# Designing a minibinder against a Paenibacillus VapC toxin

The binder covers a largely helical surface of its target, a type II toxin-antitoxin system VapC family toxin from Paenibacillus. Valine, leucine and isoleucine side chains lie there among charged and polar ones, and the 66-residue minibinder meets them with two helices.

Target sequence: MSRNKVVIDTNIWLYVVAGVPSAVRYLTQLLEQQETDMYYSAVTYIEIYSYSNLDNEKRRVFDQLLSIGKIVEVNEQISRVAADLRAARKKETDKNLKLADACVAATALIQSAVLITNDIDDFKNIEQLKCLNPIDPTELNG

Starting binder sequence: MKKKLTRSERRSMMALFLKFFEYMLESKRKKSDDDGKEDKDESYEEIVFTAFKEFDEALEEYAKKQ

Co-folded model of the target and the binder:
């Protein structure tokens, strides 16, 4: 059984809870395969659980949802890759790659995983990084 | 006493839940379109959180029987 690997970005998890049909369908298809390893970065965890209005009931929902994947810590190796990505983006474009995005991209690179995100433009020009946007944009605003 | 479900079991049960969840959401969108307006008191977020709460309760009951 191999070894398709994905790193799921914050916005995808949030879209599932928001009921965005393409997000729900994508996650369902991944789970039905059972051949795909699902990861998320510790920074994704931080972003999700730092909402100011997250009460205990909402926290339990995210606990259940995230339990289907594996959290990846920001260890020294990922930190080094993330730092290199930020420096390169700043040098090439004079724009900052956000710290959380750098950690997520570095995690995907280290895991040899496809990054699943709605914001693939934020990750463009990162060599060797593969991104997939499963979201139908017509579903976000109507 | 609470470590009954493996990740594989949680993924399988979540997959079934999400299929029903997707069906419910599509059904509500169709009803809104047929009525010409999608304004209802019940928000998608309320539906989502209620559904996940019921799923969490079902998982806990299943785990106790293992």
């Amino acid at each position: 059984m191999s070894r398709n690997k994905v790193v799921i970005d914050t916005n995808i998890w949030l879209y599932v809870v928001a009921g965005v049909p393409s997000a729900v369908r994508y996650l369902t298809q991944l789970l039905e395969q059972q051949e795909t390893d699902m990861y998320y970065s510790a920074v994704t965890y931080i972003e999700i659980y730092s909402y100011s209005n997250l009460d205990n009931e909402k926290r339990r929902v995210f606990d259940q949802l995230l339990s289907i994947g594996k959290i990846v810590e920001v260890n020294e190796q990922i930190s080094r890759v993330a730092a290199d990505l930020r420096a390169a983006r700043k040098k090439e474009t004079d724009k900052n790659l956000k710290l959380a995005d750098a950690c997520v991209a570095a995690t995907a690179l280290i895991q040899s995983a496809v990054l699943i995100t709605n914001d693939i433009d934020d990750f463009k020009n990162i060599e060797q990084l593969k991104c997939l946007n499963p979201i139908d944009p017509t579903e976000l605003n109507g | 006493m609470k470590k009954k479900l493996t990740r594989s079991e949680r993924r399988s049960m979540m997959a079934l839940f999400l299929k029903f969840f997707e069906y419910m959401l599509e059904s509500k969108r169709k009803k809104s379109d047929d009525d010409g307006k999608e304004d209802k008191d019940e928000s998608y977020e309320e539906i989502v959180f209620t559904a996940f709460k019921e799923f969490d309760e079902a998982l806990e009951e299943y785990a106790k029987k293992q």

All structures and binding outcomes here are computed, not measured. Each step is compared with the parent sequence, meaning the best design up to that point.

## The later turns of helix 1 and the face of helix 2

Binder L25 rests against G19 in a target loop. What does L25->E do? It is predicted to weaken binding, and the parent sequence stays. The variant has no reliable modelled placement, but a charged group may be a poor replacement for leucine against a glycine backbone.

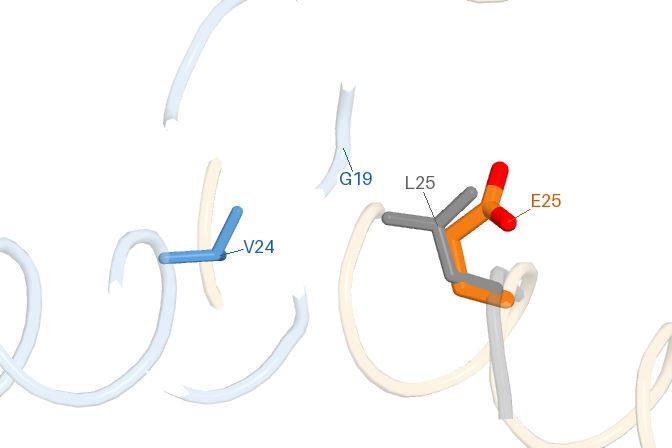
L25->E near target G19 and V24, with the old side chain gray, the new one orange and target residues blue. Only one of the repeated predictions is pictured each time, with dashes for its possible hydrogen bonds; the discussion ignores those that don't recur across predictions.

Binder F21 lies against target G19 and V24. How does F21->L fare? This variant is predicted to bind better and becomes the parent sequence. L21 keeps only the V24 contact, while binder F52 gains packing against target Q64. The smaller side chain perhaps lets the helices settle more comfortably.

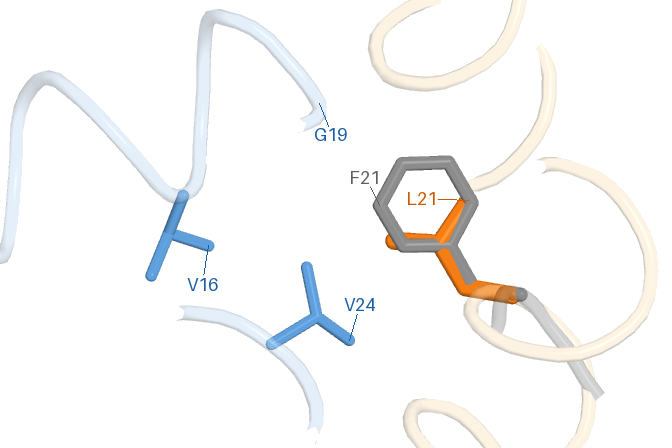
F21->L beside target V16, G19 and V24.

Binder E26 touches target P21 near the like charge of target E139, binder R29 has no steady partner, and binder F52 sits against target V61, Q64 and L65. What follows from E26->V, R29->M and F52->Y together? Predicted binding is weaker, so none is kept. No dependable pose emerges, and this step cannot assign the loss to one substitution.

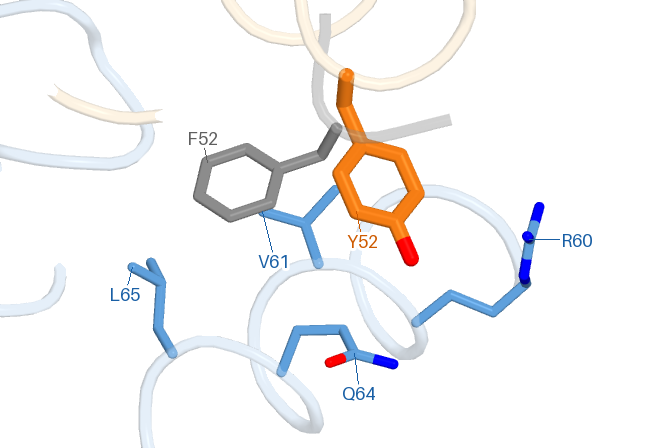
F52->Y among target R60, V61, Q64 and L65.

Binder E45 forms a salt bridge with target K58. What is the effect of E45->Q? Predicted binding is about the same, and the parent sequence stands. Q45 only grazes target V17 and A18, while binder R29 gains a salt bridge with target E139. Either the original bridge adds little or the new one makes up for it.

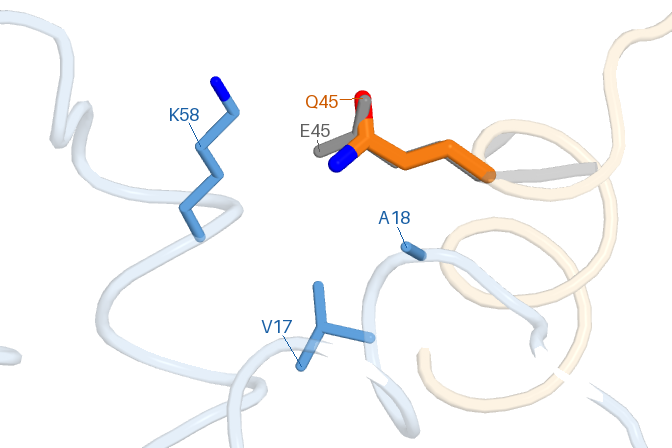
E45->Q near target V17, A18 and K58.

## Charged and nonpolar contacts along both helices

Binder R11 touches target L31 and hydrogen-bonds to the backbone of target T36. Binder E22 packs and pairs its charge with target R25, and binder L25 meets target G19. How do R11->L, E22->Q and L25->Y fare? The result is a poorer predicted binder and is dropped. L11 contacts target L31 and I68, Q22 merely brushes target V24 and R25, and Y25 stays on G19. Binder K53 gains a salt bridge with target E57, which may not offset the lost polar contacts.

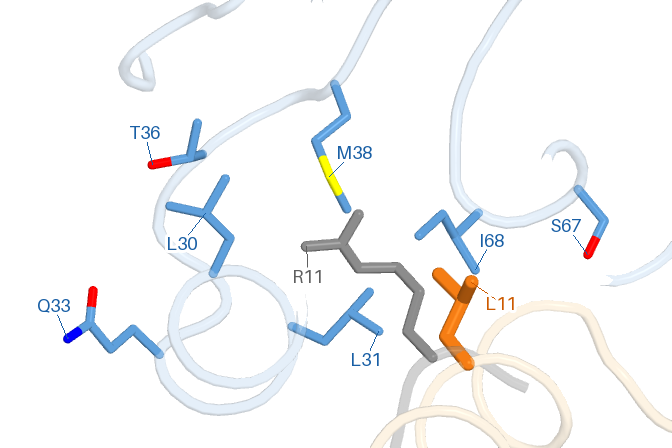
R11->L with target L31, T36, M38 and I68 among its surroundings.

Binder E22 and E45 form salt bridges with target R25 and K58 respectively, and binder L25 covers target G19. What happens with E22->Q, L25->R and E45->D? The variant is predicted to bind far worse and is discarded. Its position on the target is uncertain. Removing an acid and adding an arginine near target R25 could be electrostatically unfavorable, though the substitutions are not separated.

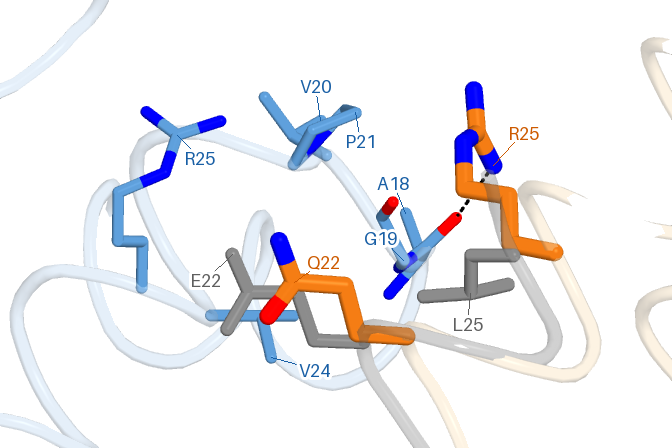
L25->R and E22->Q near target G19, P21, V24 and R25.

The ring of binder F52 nestles against target V61, Q64 and L65. What does F52->Y do by itself? It is predicted to weaken binding, so phenylalanine stays. Y52 keeps V61 and Q64 but loses L65, which binder M14 now touches. The added hydroxyl probably suits this mostly nonpolar patch poorly, since burying a polar group without a partner is costly.

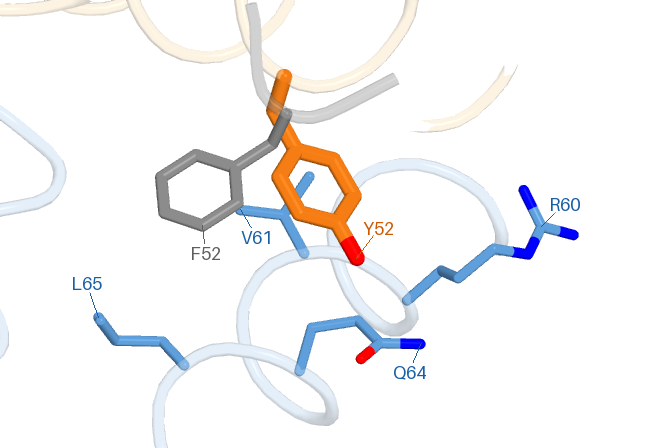
F52->Y beside target R60, V61, Q64 and L65.

## The target's loops and their neighbors

Binder Y44 makes only glancing contact with target A18 and G19. What comes of Y44->N? Predicted binding is stronger, and the substitution joins the parent sequence. N44 packs against G19 and hydrogen-bonds to its backbone. Glycine leaves its backbone accessible, and a short amide seems better able to use it than a bulky ring.

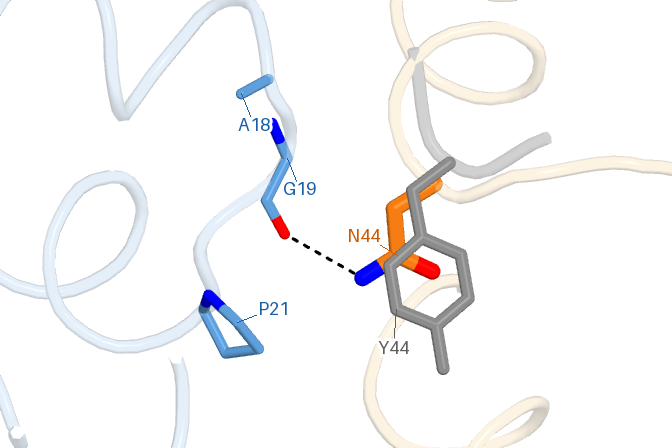
Y44->N next to target A18, G19 and P21.

Binder R10 skims target S67, and binder R11 leans on target L31. How do R10->Y and R11->Y fare together? They give a better predicted binder, and both are carried forward. Y10 hydrogen-bonds to S67. Y11 spreads over target L31, Q34, M38 and I68 and hydrogen-bonds to the I68 backbone, while binder S8 and S12 gain hydrogen bonds to Q34. Tyrosine's broad ring and polar tip plausibly suit this mixed surface, but neither substitution can be credited alone.

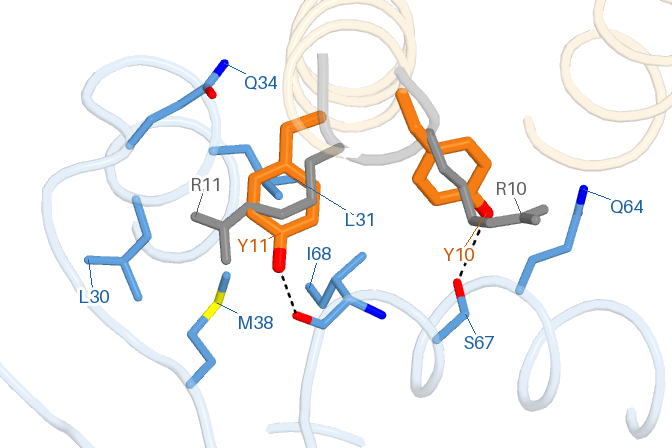
R10->Y and R11->Y near target L31, Q34, M38, S67 and I68.

Binder K4 sits in a loop with no steady target contact, binder E22 packs and forms a salt bridge with target R25, and binder F49 touches target K58 and V61. What do K4->N, E22->L and F49->L do? Together they are predicted to strengthen binding, and all enter the parent sequence. L22 lies across target P21, V24 and R25, L49 reaches target E57 as well as K58 and V61, and N4 remains unengaged. Broader packing may outweigh the loss of the salt bridges from binder E22 to target R25 and from binder D56 to target R60, although each substitution's share is unknown.

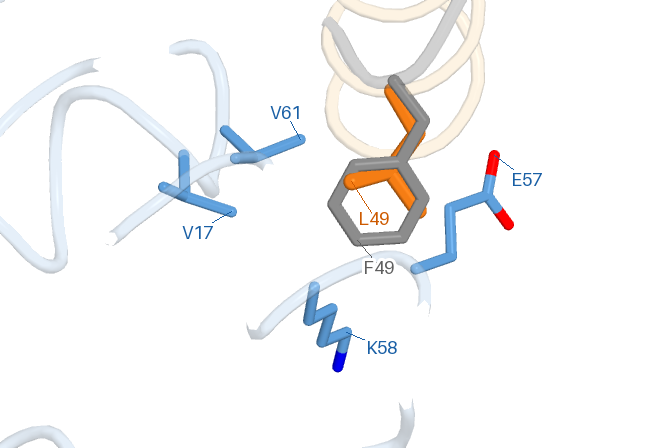
F49->L among target V17, E57, K58 and V61.

## The middle of the interface and its margins

Binder A15 sits against target L31 and E32, and binder F52 against target V61, Q64 and L65. What results from A15->R with F52->D? Predicted binding is far weaker, and the parent sequence is retained. No trustworthy pose is found. Aspartate would put a charge where a ring covered nonpolar side chains, and arginine may crowd the alanine's site, so either or both could be responsible.

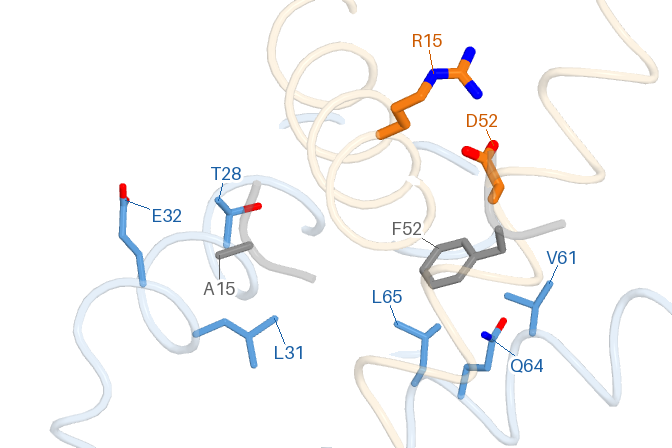
A15->R and F52->D laid onto the earlier design's pose, with target T28, L31, E32, V61, Q64 and L65.

Binder L25 still rests on target G19. How does L25->E fare in the present parent sequence? The variant is predicted to bind worse, and leucine stays. E25 only lightly touches target G19 and P21, and binder R29 loses its salt bridge with target E139. Gains elsewhere, including a backbone hydrogen bond between binder E45 and target A18, apparently do not compensate. As in the first step, the site seems to prefer a nonpolar side chain to an acid.

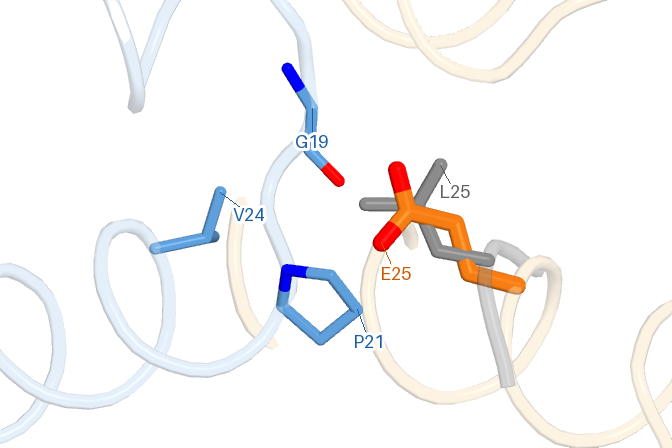
L25->E near target G19, P21 and V24.

Binder D41 lies in a loop and has no lasting contact with the target. What does D41->Y do? It leaves predicted binding essentially unchanged and is not adopted. Y41 finds no steady partner either, presumably because it is too far from the surface.

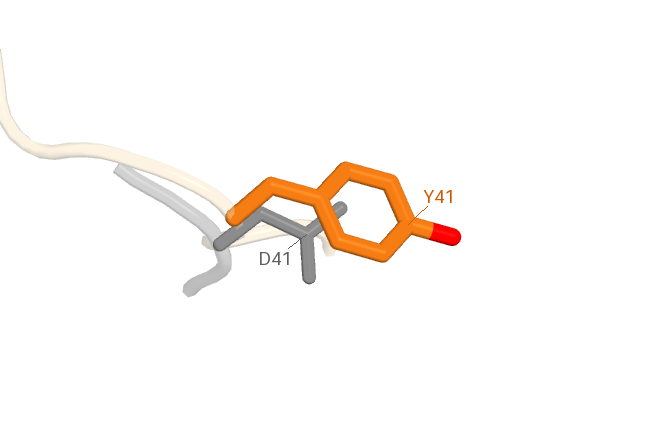
D41->Y, with no target residue close enough to be drawn.

Binder E45 packs and pairs its charge with target K58, while binder L49 touches target E57, K58 and V61. What follows from E45->F and L49->K? The variant is predicted to bind about equally well, so the parent sequence stands. F45 covers target V17, E57, K58 and V61, and K49 forms a salt bridge with E57. The two positions appear to trade roles, with one still supplying nonpolar packing and the other a charge pair.

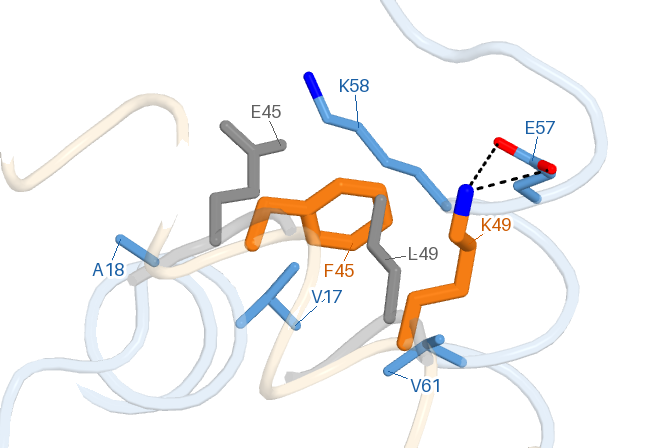
E45->F and L49->K beside target V17, A18, E57, K58 and V61.

## The early turns of helix 1 and the polar rim

Binder Y11 contacts target L31, Q34, M38 and I68, and binder A15 contacts target L31 and E32. How do Y11->R and A15->I fare? Predicted binding hardly moves, and neither is kept. R11 packs against L31 and hydrogen-bonds to the backbone of target L31 and Q33, while I15 keeps alanine's partners. Binder S8 and S12 lose their hydrogen bonds to target Q34, a loss that the new backbone bonds or the larger isoleucine may balance.

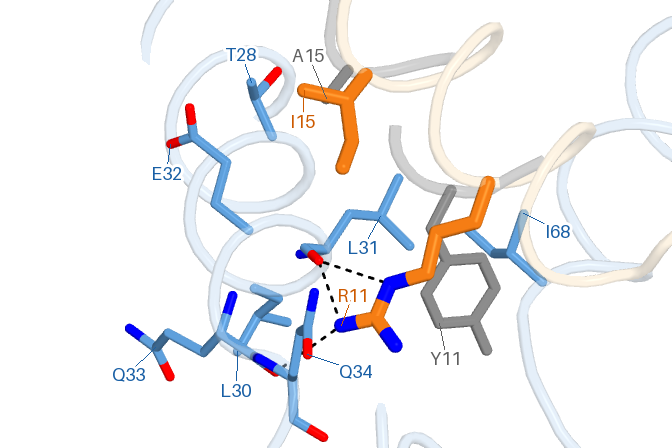
Y11->R and A15->I near target L31, E32, Q33, Q34 and I68.

With binder A15 against target L31 and E32, what does A15->L do alone? It gives a comparable predicted binder, and alanine remains. L15 also reaches target T28, but among other shifts binder Y11 loses target L31 and binder S8 loses target Q34. There seems to be room for leucine, though it rearranges contacts without a net benefit.

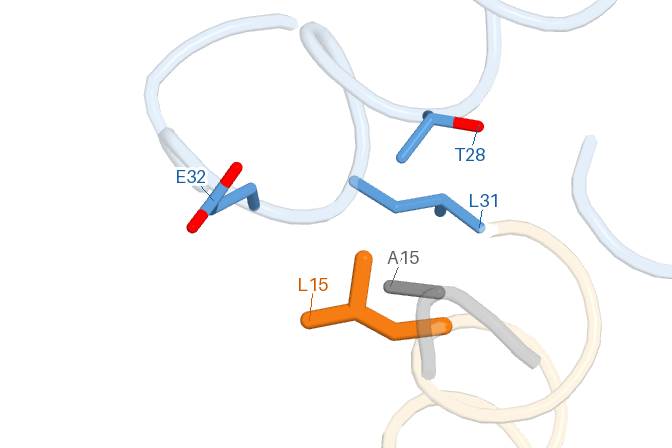
A15->L beside target T28, L31 and E32.

Binder Y11 spans target L31, Q34, M38 and I68, binder L25 meets target G19, and binder D56 just reaches target Q64. What comes of Y11->R, L25->E and D56->E? The combination is predicted to weaken binding greatly and is rejected. R11 keeps only the L31 packing and the I68 backbone hydrogen bond, E25 stays against G19, and E56 forms a salt bridge with target R60. Binder E26 and R29 lose their bridges to target R25 and E139. L25->E probably contributes, given its results alone, but the contacts do not clearly explain the size of the drop.

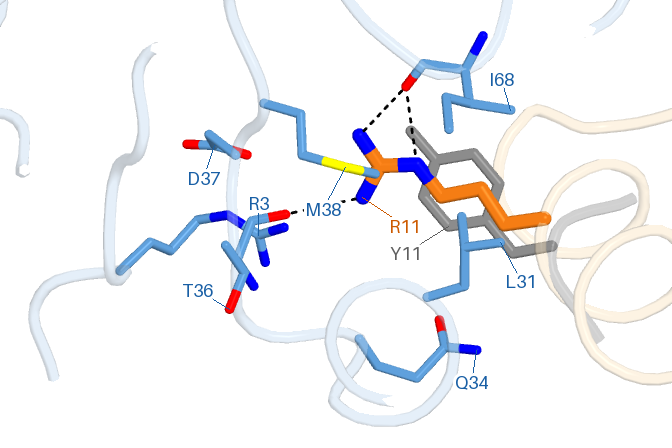
Y11->R near target L31, Q34, T36, M38 and I68.

Binder R7 grazes target S67 and I68, binder Y10 hydrogen-bonds to S67, and binder E26 pairs with target R25. What is the effect of R7->P, Y10->P and E26->D? This variant is predicted to bind worse and is set aside. P7 scarcely reaches target Q34, P10 has no steady contact, and D26 only brushes target P21 and R25. Hydrogen bonds to Q34 from binder S12 and the S8 backbone also disappear. Proline lacks the backbone NH that helices rely on and may distort helix 1, while aspartate may be too short for the salt bridge.

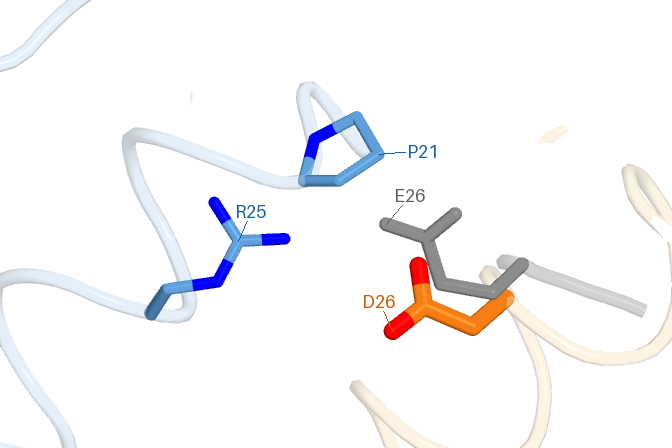
E26->D next to target P21 and R25.

## The whole interface

The best design overall carries K4->N, R10->Y, R11->Y, F21->L, E22->L, Y44->N and F49->L. It is predicted to bind far better than the starting design, and its interface is modelled with confidence.

Final binder sequence: MKKNLTRSEYYSMMALFLKFLLYMLESKRKKSDDDGKEDKDESNEEIVLTAFKEFDEALEEYAKKQ

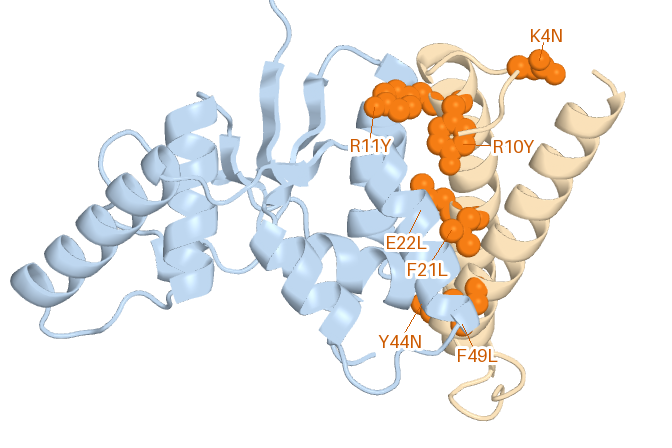
The final complex, with the target pale blue, the binder pale orange and side chains that differ from the start shown as orange spheres.

The predictions favor a nonpolar face shared between the binder's helices. On helix 1, binder M14, A15, L18 and L22 cover the target from P21 to E32, along with I68, and binder L25 rests on target G19. On helix 2, binder V48 meets target V17, while binder L49 and F52 gather around target V61. Single substitutions give the clearest support to leucine over phenylalanine at binder position 21, leucine over glutamate at 25, and phenylalanine over tyrosine at 52.

Around this face, the predictions favor side chains that form hydrogen bonds: asparagine at binder position 44 for the backbone of target G19, and tyrosines at 10 and 11, introduced as a pair, for target S67 and I68. There is more freedom at binder position 15, which accepts leucine, at loop position 41, and at 45 and 49, which can exchange charged and nonpolar roles. Individual salt bridges appear negotiable, since the one from binder position 22 disappears in a step that strengthens predicted binding.

The predictions argue against an acid at binder position 25 and added polarity at 52. On the less certain evidence of combined substitutions, they also disfavor arginine or tyrosine at 25, glutamine at 22, and prolines in the early turns of helix 1.